The binder covered a surface of helices and loops on a response regulator receiver domain protein from Pasteurellaceae, where hydrophobic side chains lay among charged ones. The starting design was a 66-residue minibinder that met this surface with two helices. All structures and binding outcomes here were predicted by computation, and none was measured.

Target sequence: MNKILIVEDQEEKRNEIEKFILSLDIKAEINNKTSLRGALKEISNNQSAYSLIILDMSLPSYDPSEDDINGGEPESFAGAEILSQMHLRHINIPTIVITQFSKFIGVNVEFKDLDKLFNSKYCDFYKGSIFYNSIDNKWKKELDQLISNLFLKEIN

Starting binder sequence: HPFSRLSEEERYELRREILEFFLRFLNRAFGDDDDDDGGDASSEIFIILLYLLLDFLEALELYFDQ

Folding the sequences together gives this model.
Amino acid sequence: MNKILIVEDQEEKRNEIEKFILSLDIKAEINNKTSLRGALKEISNNQSAYSLIILDMSLPSYDPSEDDINGGEPESFAGAEILSQMHLRHINIPTIVITQFSKFIGVNVEFKDLDKLFNSKYCDFYKGSIFYNSIDNKWKKELDQLISNLFLKEIN
Amino acid sequence: HPFSRLSEEERYELRREILEFFLRFLNRAFGDDDDDDGGDASSEIFIILLYLLLDFLEALELYFDQ
């Protein structure tokens, strides 16, 4: 059984990713987190349990509550902070970034430059970035390819 | 014993404060308002600065773990 964490605050995107992963010919158990701090706590407490993390770059800082139903304003740097914290804590769970925008911290950033940054700093666990567009299926094909490469190596 | 150990939560909050400070600077310098930089060179400079910021924060955290 492959335990997969999806870190994504947008319900529709999260559900589409989960639905697609469950349609693949792998045995997957999927957990979800929607905030930076919620995800870090889950990852830290369950370091050996997860086989894959699906990560969005923009996330609210904390889980929703009665005082703040959205958990704070989404921060476009939140995904990068999760990668940095995993690196610092030596948490080497394979991680794939799926994001809808090329802007990070209000700056236009090309995917090749972001991918180069993450490969340079976090190569022990970073597996790639995928552009999510709800209109087409390119992200599904790319995700299938990355997941297949990751889990087919464990067949012996 | 004053700076020898911060809790995991305290270190997270300190890093968040430092990050927010530098993100405000980076957003002012490289944000798409007016698009002062206007191109790939600005994106490359932004990525380099982001790399260095991440390196700095990670080095700072390792120092506090000593």
């Amino acid at each position: 059984m492959n335990k997969i964490l999806i870190v994504e605050d947008q319900e529709e995107k999260r559900n589409e990713i989960e639905k697609f992963i469950l349609s693949l010919d792998i045995k997957a158990e999927i957990n979800n987190k929607t905030s930076l701090r919620g995800a870090l706590k889950e990852i830290s407490n369950n370091q050996s349990a997860y086989s894959l993390i699906i990560l969005d770059m923009s996330l609210p800082s904390y889980d929703p509550s009665e005082d703040d139903i959205n958990g704070g304003e989404p921060e476009s740097f939140a995904g990068a902070e999760i990668l940095s914290q995993m690196h610092l804590r030596h948490i080497n769970i394979p991680t794939i970034v799926i994001t809808q925008f090329s802007k990070f911290i209000g700056v236009n950033v090309e995917f090749k430059d972001l991918d180069k940054l993450f490969n340079s700093k976090y190569c022990d666990f970073y597996k790639g970035s995928i552009f999510y567009n709800s209109i087409d299926n390119k992200w599904k094909k790319e995700l299938d390819q990355l997941i297949s490469n990751l889990f087919l190596k464990e067949i012996n | 014993h004053p700076f020898s150990r911060l809790s995991e939560e305290e270190r997270y909050e300190l890093r968040r404060e430092i990050l927010e400070f530098f993100l405000r600077f980076l957003n002012r310098a490289f944000g798409d308002d007016d698009d002062d930089d206007g191109g790939d060179a600005s994106s490359e400079i932004f990525i380099i600065l982001l790399y260095l910021l991440l390196d700095f924060l990670e080095a700072l955290e390792l120092y506090f773990d000593q």

The first variant changed binder residues L to V at position 23, N to I at position 27 and E to L at position 61. My read of the prediction was a probable loss in affinity. L23, in the first helix, had rested on target F77 and I105, N27 had grazed target I105 and G106, and E61, in the second helix, had lain against target L88. No reliable complex emerged, so no single mutation could be blamed.

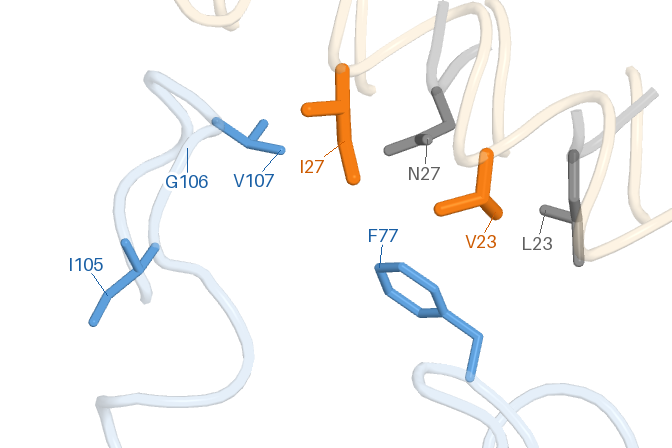
Binder N to I at position 27 and L to V at position 23 near target F77, I105, G106 and V107, with old side chains gray, new ones orange and target residues blue. Dashes in these pictures mark polar contacts in a single prediction; the discussion ignores those that don't recur across predictions.

The variant with L to F at position 23 brought no predicted gain or loss. The ring kept leucine's contact with target I105 but not with F77, suggesting some tolerance for a larger hydrophobe.

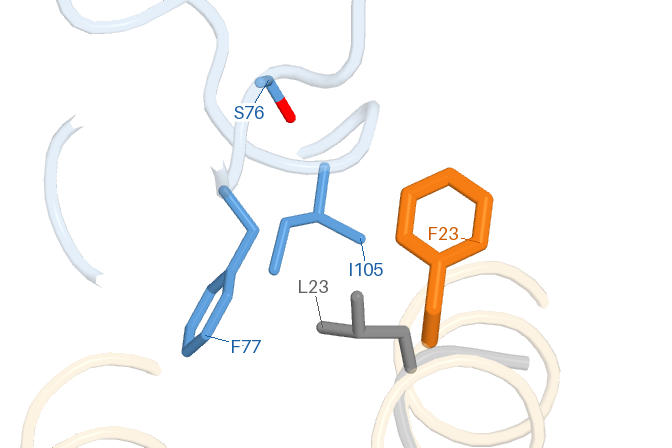
L to F at position 23, beside target S76, F77 and I105.

Calculations indicated that D to A at position 40, I to A at position 48 and F to I at position 64 were together neutral toward complex formation. Alanine removed a negative charge near target E110, to no evident benefit. The other two positions had no lasting target contact before or after.

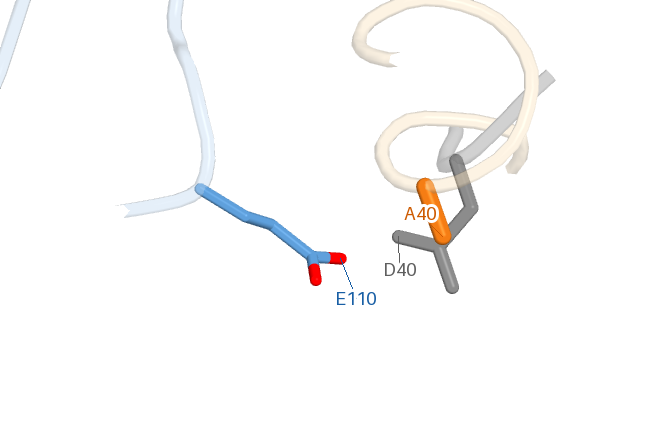
D to A at position 40, beside target E110.

With D to E at position 55, the modelled binder seemed to hold the target about as strongly as the starting design, still the best so far. Either acid formed a salt bridge with target K121, so length appeared to matter little.

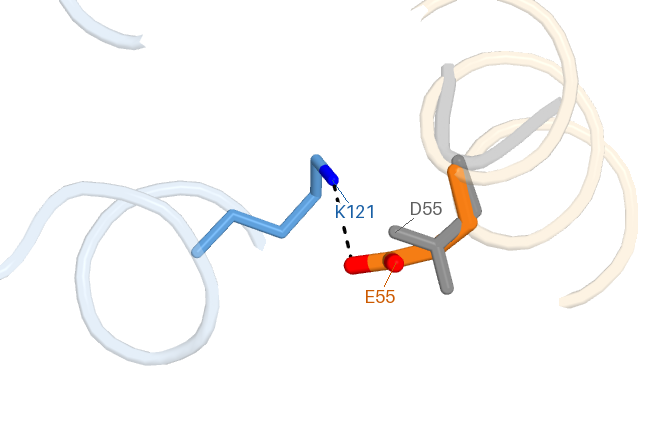
D to E at position 55, beside target K121.

I read Y to Q at position 12 as a probable loss in predicted affinity. The tyrosine, in the first helix, had lain against target R37, and glutamine left the binder without a dependable placement. A broad ring presumably covered arginine's long side chain better than a flexible amide could.

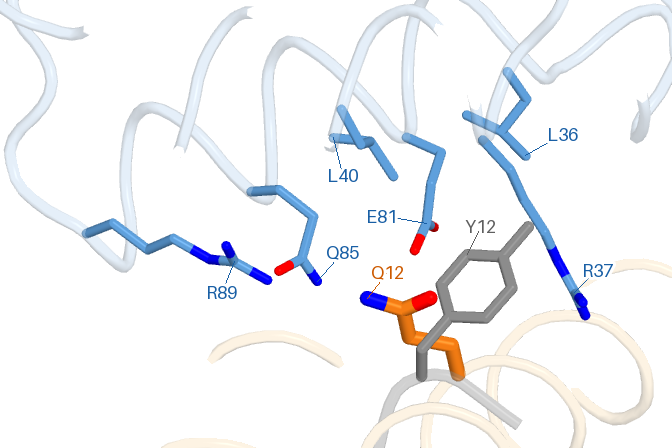
Y to Q at position 12, among target L36, R37, L40, E81, Q85 and R89.

The variant with E to R at both positions 20 and 44 was a keeper, predicted to bind better. Binder E20 had sat near the like charge of target E75, whereas R20 formed a salt bridge with it and a hydrogen bond to target S61. Binder Y12 also reached target S61 and Y62, while binder E58 lost its links to target K121 and Y122. Position 44 stayed clear of the target, making the charge reversal at 20 the likelier cause, though it was not tested alone. Both mutations were carried forward.

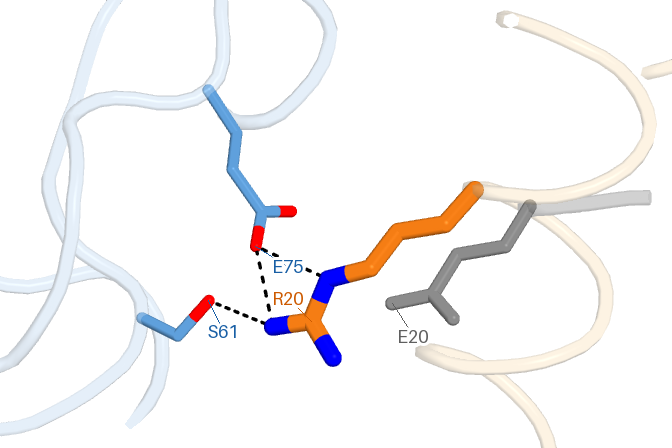
E to R at position 20, beside target S61 and E75.

Combining E to Y at position 8, Y to L at position 12 and I to V at position 47 disfavored complex formation in the calculations. Y8 reached target R89, and V47 kept isoleucine's contacts with target D113 and L117. L12 still touched target R37 and L40, but gave up tyrosine's packing on L36 and Y62 and its backbone hydrogen bonds to R37 and S61, a plausible source of the loss.

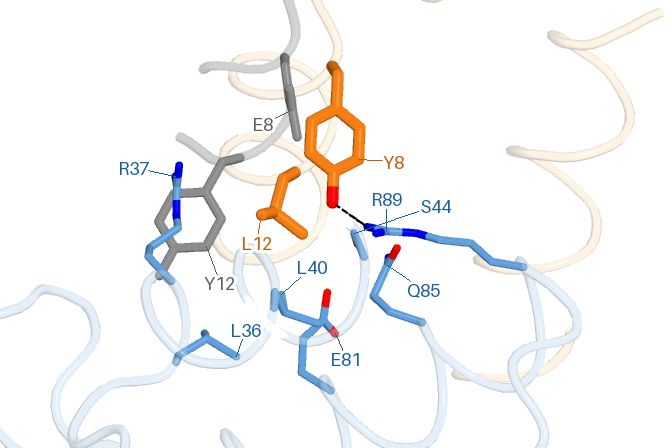
Y to L at position 12 and E to Y at position 8, near target L36, R37, L40, E81, Q85 and R89.

The variant with E to D at position 9 seemed, as modelled, to bind more strongly than the best design so far, and replaced it. Both acids paired with target R37, and binder R15 now lay near that same positive charge, so the contacts did not explain the gain.

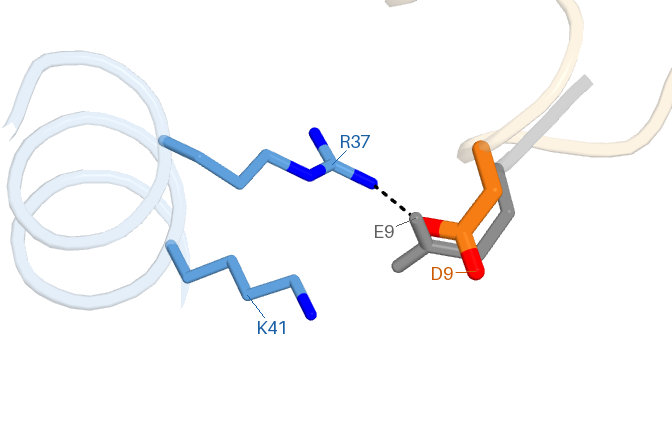
E to D at position 9, beside target R37 and K41.

My read on E to S at position 13 with R to K at position 16 was a large loss in predicted affinity. Binder E13 had hydrogen-bonded to target Y62, while R16 had touched target L36 and bridged to E75 and E81. No trustworthy complex remained. Serine may have been too short, or lysine unable to match arginine's spread of hydrogen-bond donors.

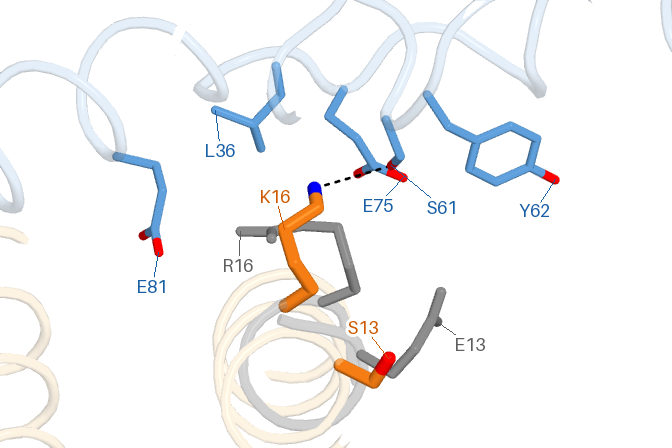
R to K at position 16 and E to S at position 13, near target L36, S61, Y62, E75 and E81.

The variant with I to E at position 47 and E to Q at position 58 was dropped, with far worse predicted binding. In the second helix, I47 had nestled against target D113, L114 and L117, and E58 had hydrogen-bonded to target S84 and H87. The binding mode became uncertain. An acid among leucines and beside an aspartate was probably costly, and glutamine may have weakened the hydrogen bonds.

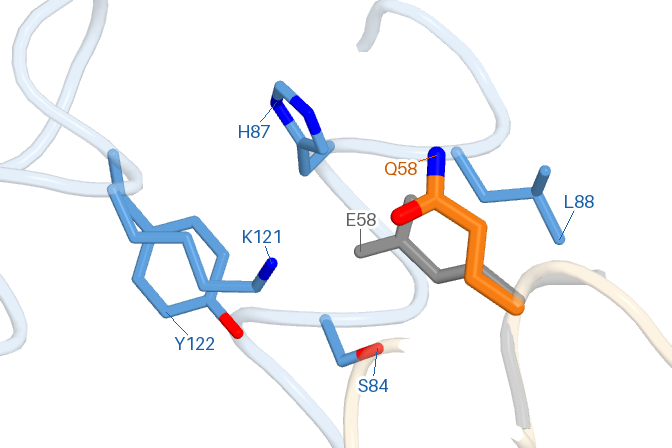
E to Q at position 58, among target S84, H87, L88, K121 and Y122.

Calculations indicated that R to L at position 20, I to L at position 47 and E to Q at position 58 strongly disfavored complex formation. Again no convincing arrangement was found. Leucine could not reproduce R20's bonds to target S61 and E75. Position 47 stayed hydrophobic this time, which added suspicion to the shared mutation at 58 without isolating it.

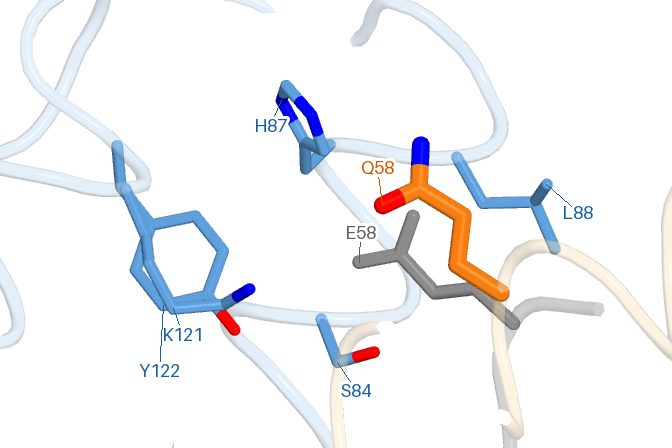
E to Q at position 58, with target S84, H87, L88, K121 and Y122 around it.

With R to G at position 5 and L to M at position 26, the modelled binder seemed to bind more strongly than the best design so far, and both were kept. Position 5, in a loop, had no stable target contact, and position 26 only brushed target V107 with either residue. The contacts offered no explanation.

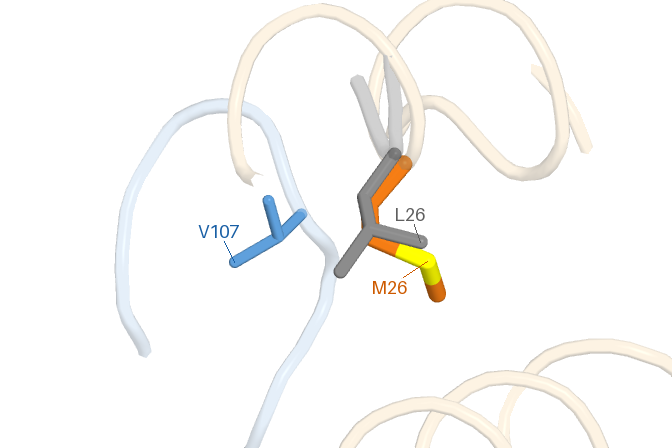
L to M at position 26, beside target V107.

I read Y to N at position 12 with N to G at position 27 as a steep fall in predicted affinity. Binder Y12 had spanned target L36, R37, L40 and Y62, and N27 had touched target G106. The variant could not be placed with confidence. Asparagine probably filled too little of the ring's space, and glycine may have loosened the helix.

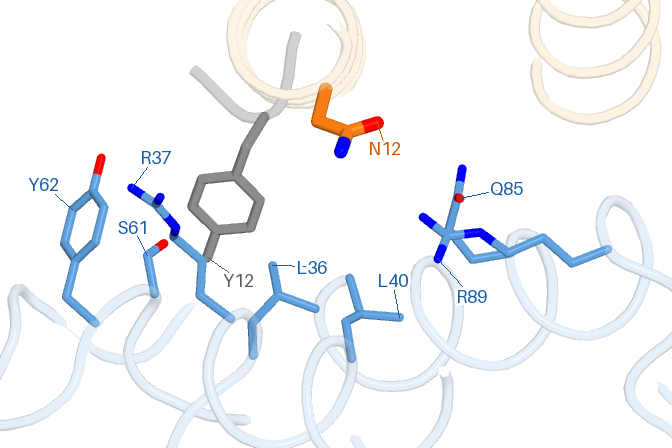
Y to N at position 12, among target L36, R37, L40, S61, Y62, Q85 and R89.

The variant with R to M at position 20 and N to Q at position 27 was discarded, predicted to bind far worse. Binder R20 had by then paired with both target E73 and E75, and methionine offered length without charge. That may explain why no reliable complex formed, although the mutation beside target G106 could also have contributed.

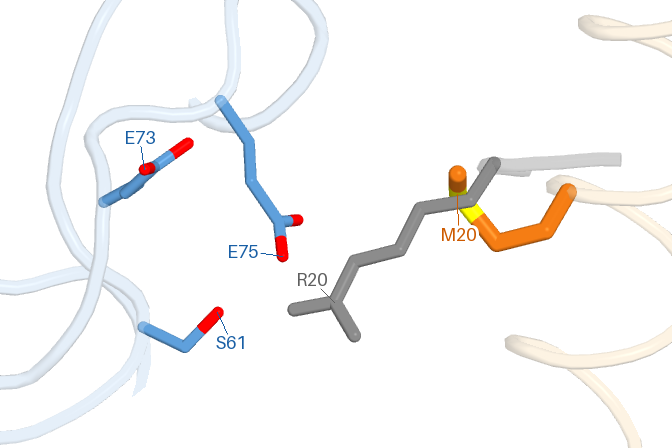
R to M at position 20, beside target S61, E73 and E75.

In the calculations, I to V at position 47, L to F at position 50 and Y to S at position 51 favored complex formation, and all were carried forward. Where L50 had touched target L117, F50 also reached A80 and F104. V47 sat on target D113 and L117, and S51 largely gave up tyrosine's packing on target L117 and K121. The larger ring may have filled the hydrophobic patch better with smaller neighbors, but the credit belonged to the set.

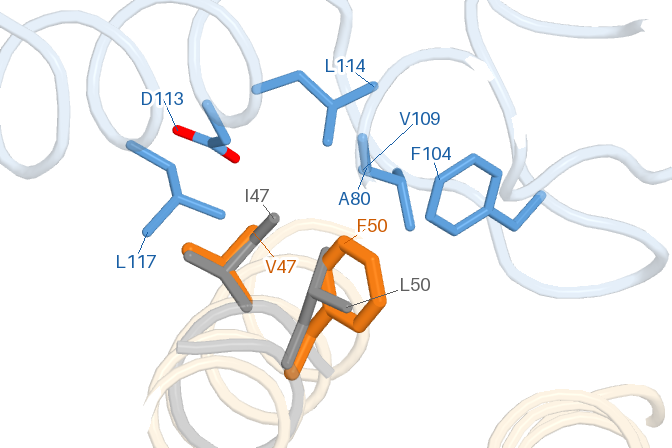
I to V at position 47 and L to F at position 50, near target A80, F104, V109, D113, L114 and L117.

The variant with L to R at position 62 seemed, by prediction, to bind about as strongly as the best design so far. Arginine still lay against target L88, presumably using its aliphatic stem in place of leucine.

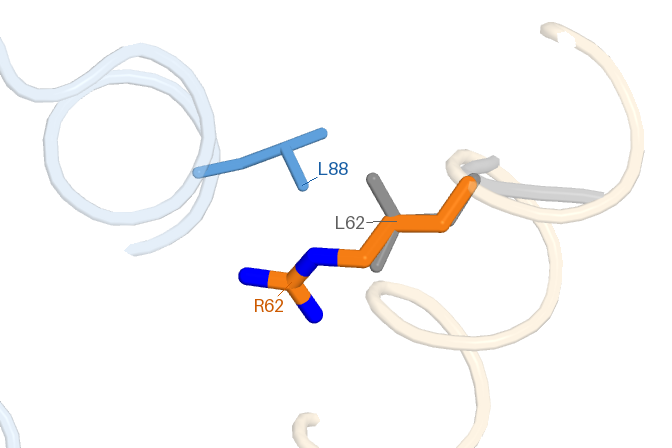
L to R at position 62, beside target L88.

My read on L to V at position 19 with F to R at position 46 was a probable loss in predicted affinity. V19 preserved the contact with target F77. R46, however, traded the ring's packing on target F104, V107 and V109 for a backbone hydrogen bond to N108, and the binder shifted. A charge probably suited this hydrophobic loop poorly.

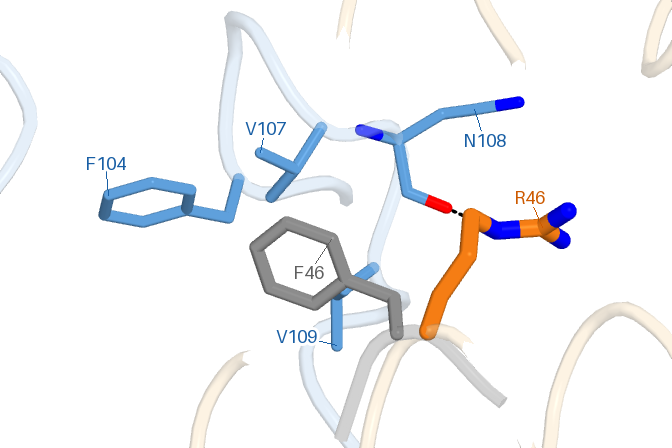
F to R at position 46, near target F104, V107, N108 and V109.

The variant with R to N at position 15 and L to I at position 62 was dropped, with much weaker predicted binding. I62 still touched target L88, but N15 lost the salt bridge to target E81, and binder R16 left target F77. That bridge may have outweighed R15's unfavorable closeness to target R37.

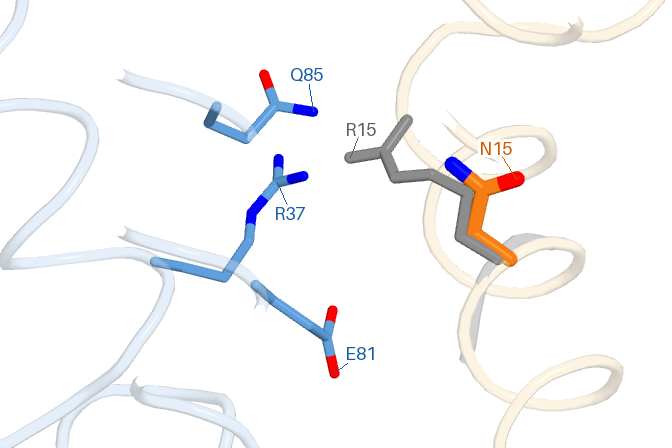
R to N at position 15, near target R37, E81 and Q85.

The best design overall carried G5, D9, R20, M26, R44, V47, F50 and S51. It was predicted to bind far better than the start, with a confidently modelled interface.

Final binder sequence: HPFSGLSEDERYELRREILRFFLRFMNRAFGDDDDDDGGDASSRIFVILFSLLLDFLEALELYFDQ

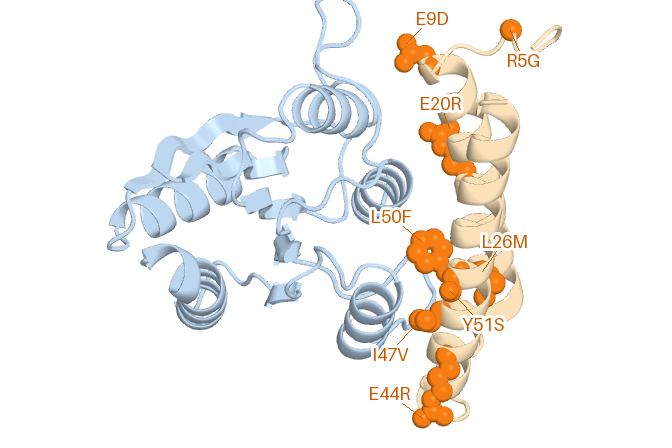
The final complex, with the target pale blue, the binder pale orange and side chains that differ from the start as orange spheres.

On the binder's first helix, the predictions favored tyrosine at 12 against target L36, R37, S61 and Y62, aspartate at 9 for target R37, and glutamate at 13 for target Y62. They favored arginines at 15, 16 and 20 facing target E81 and E75, and hydrophobes at 19 and 23 near target F77. On the second helix, they favored phenylalanines at 46 and 50 around target F104, valine at 47 against target L117, either acid at 55 for target K121, and glutamate at 58 for target S84 and H87. Much of this rested on combined mutations. With that caveat, the predictions argued against replacing binder Y12 with a smaller residue, neutralizing positions 15, 20 or 58, and putting a charge into the hydrophobic contacts at 46 or 47.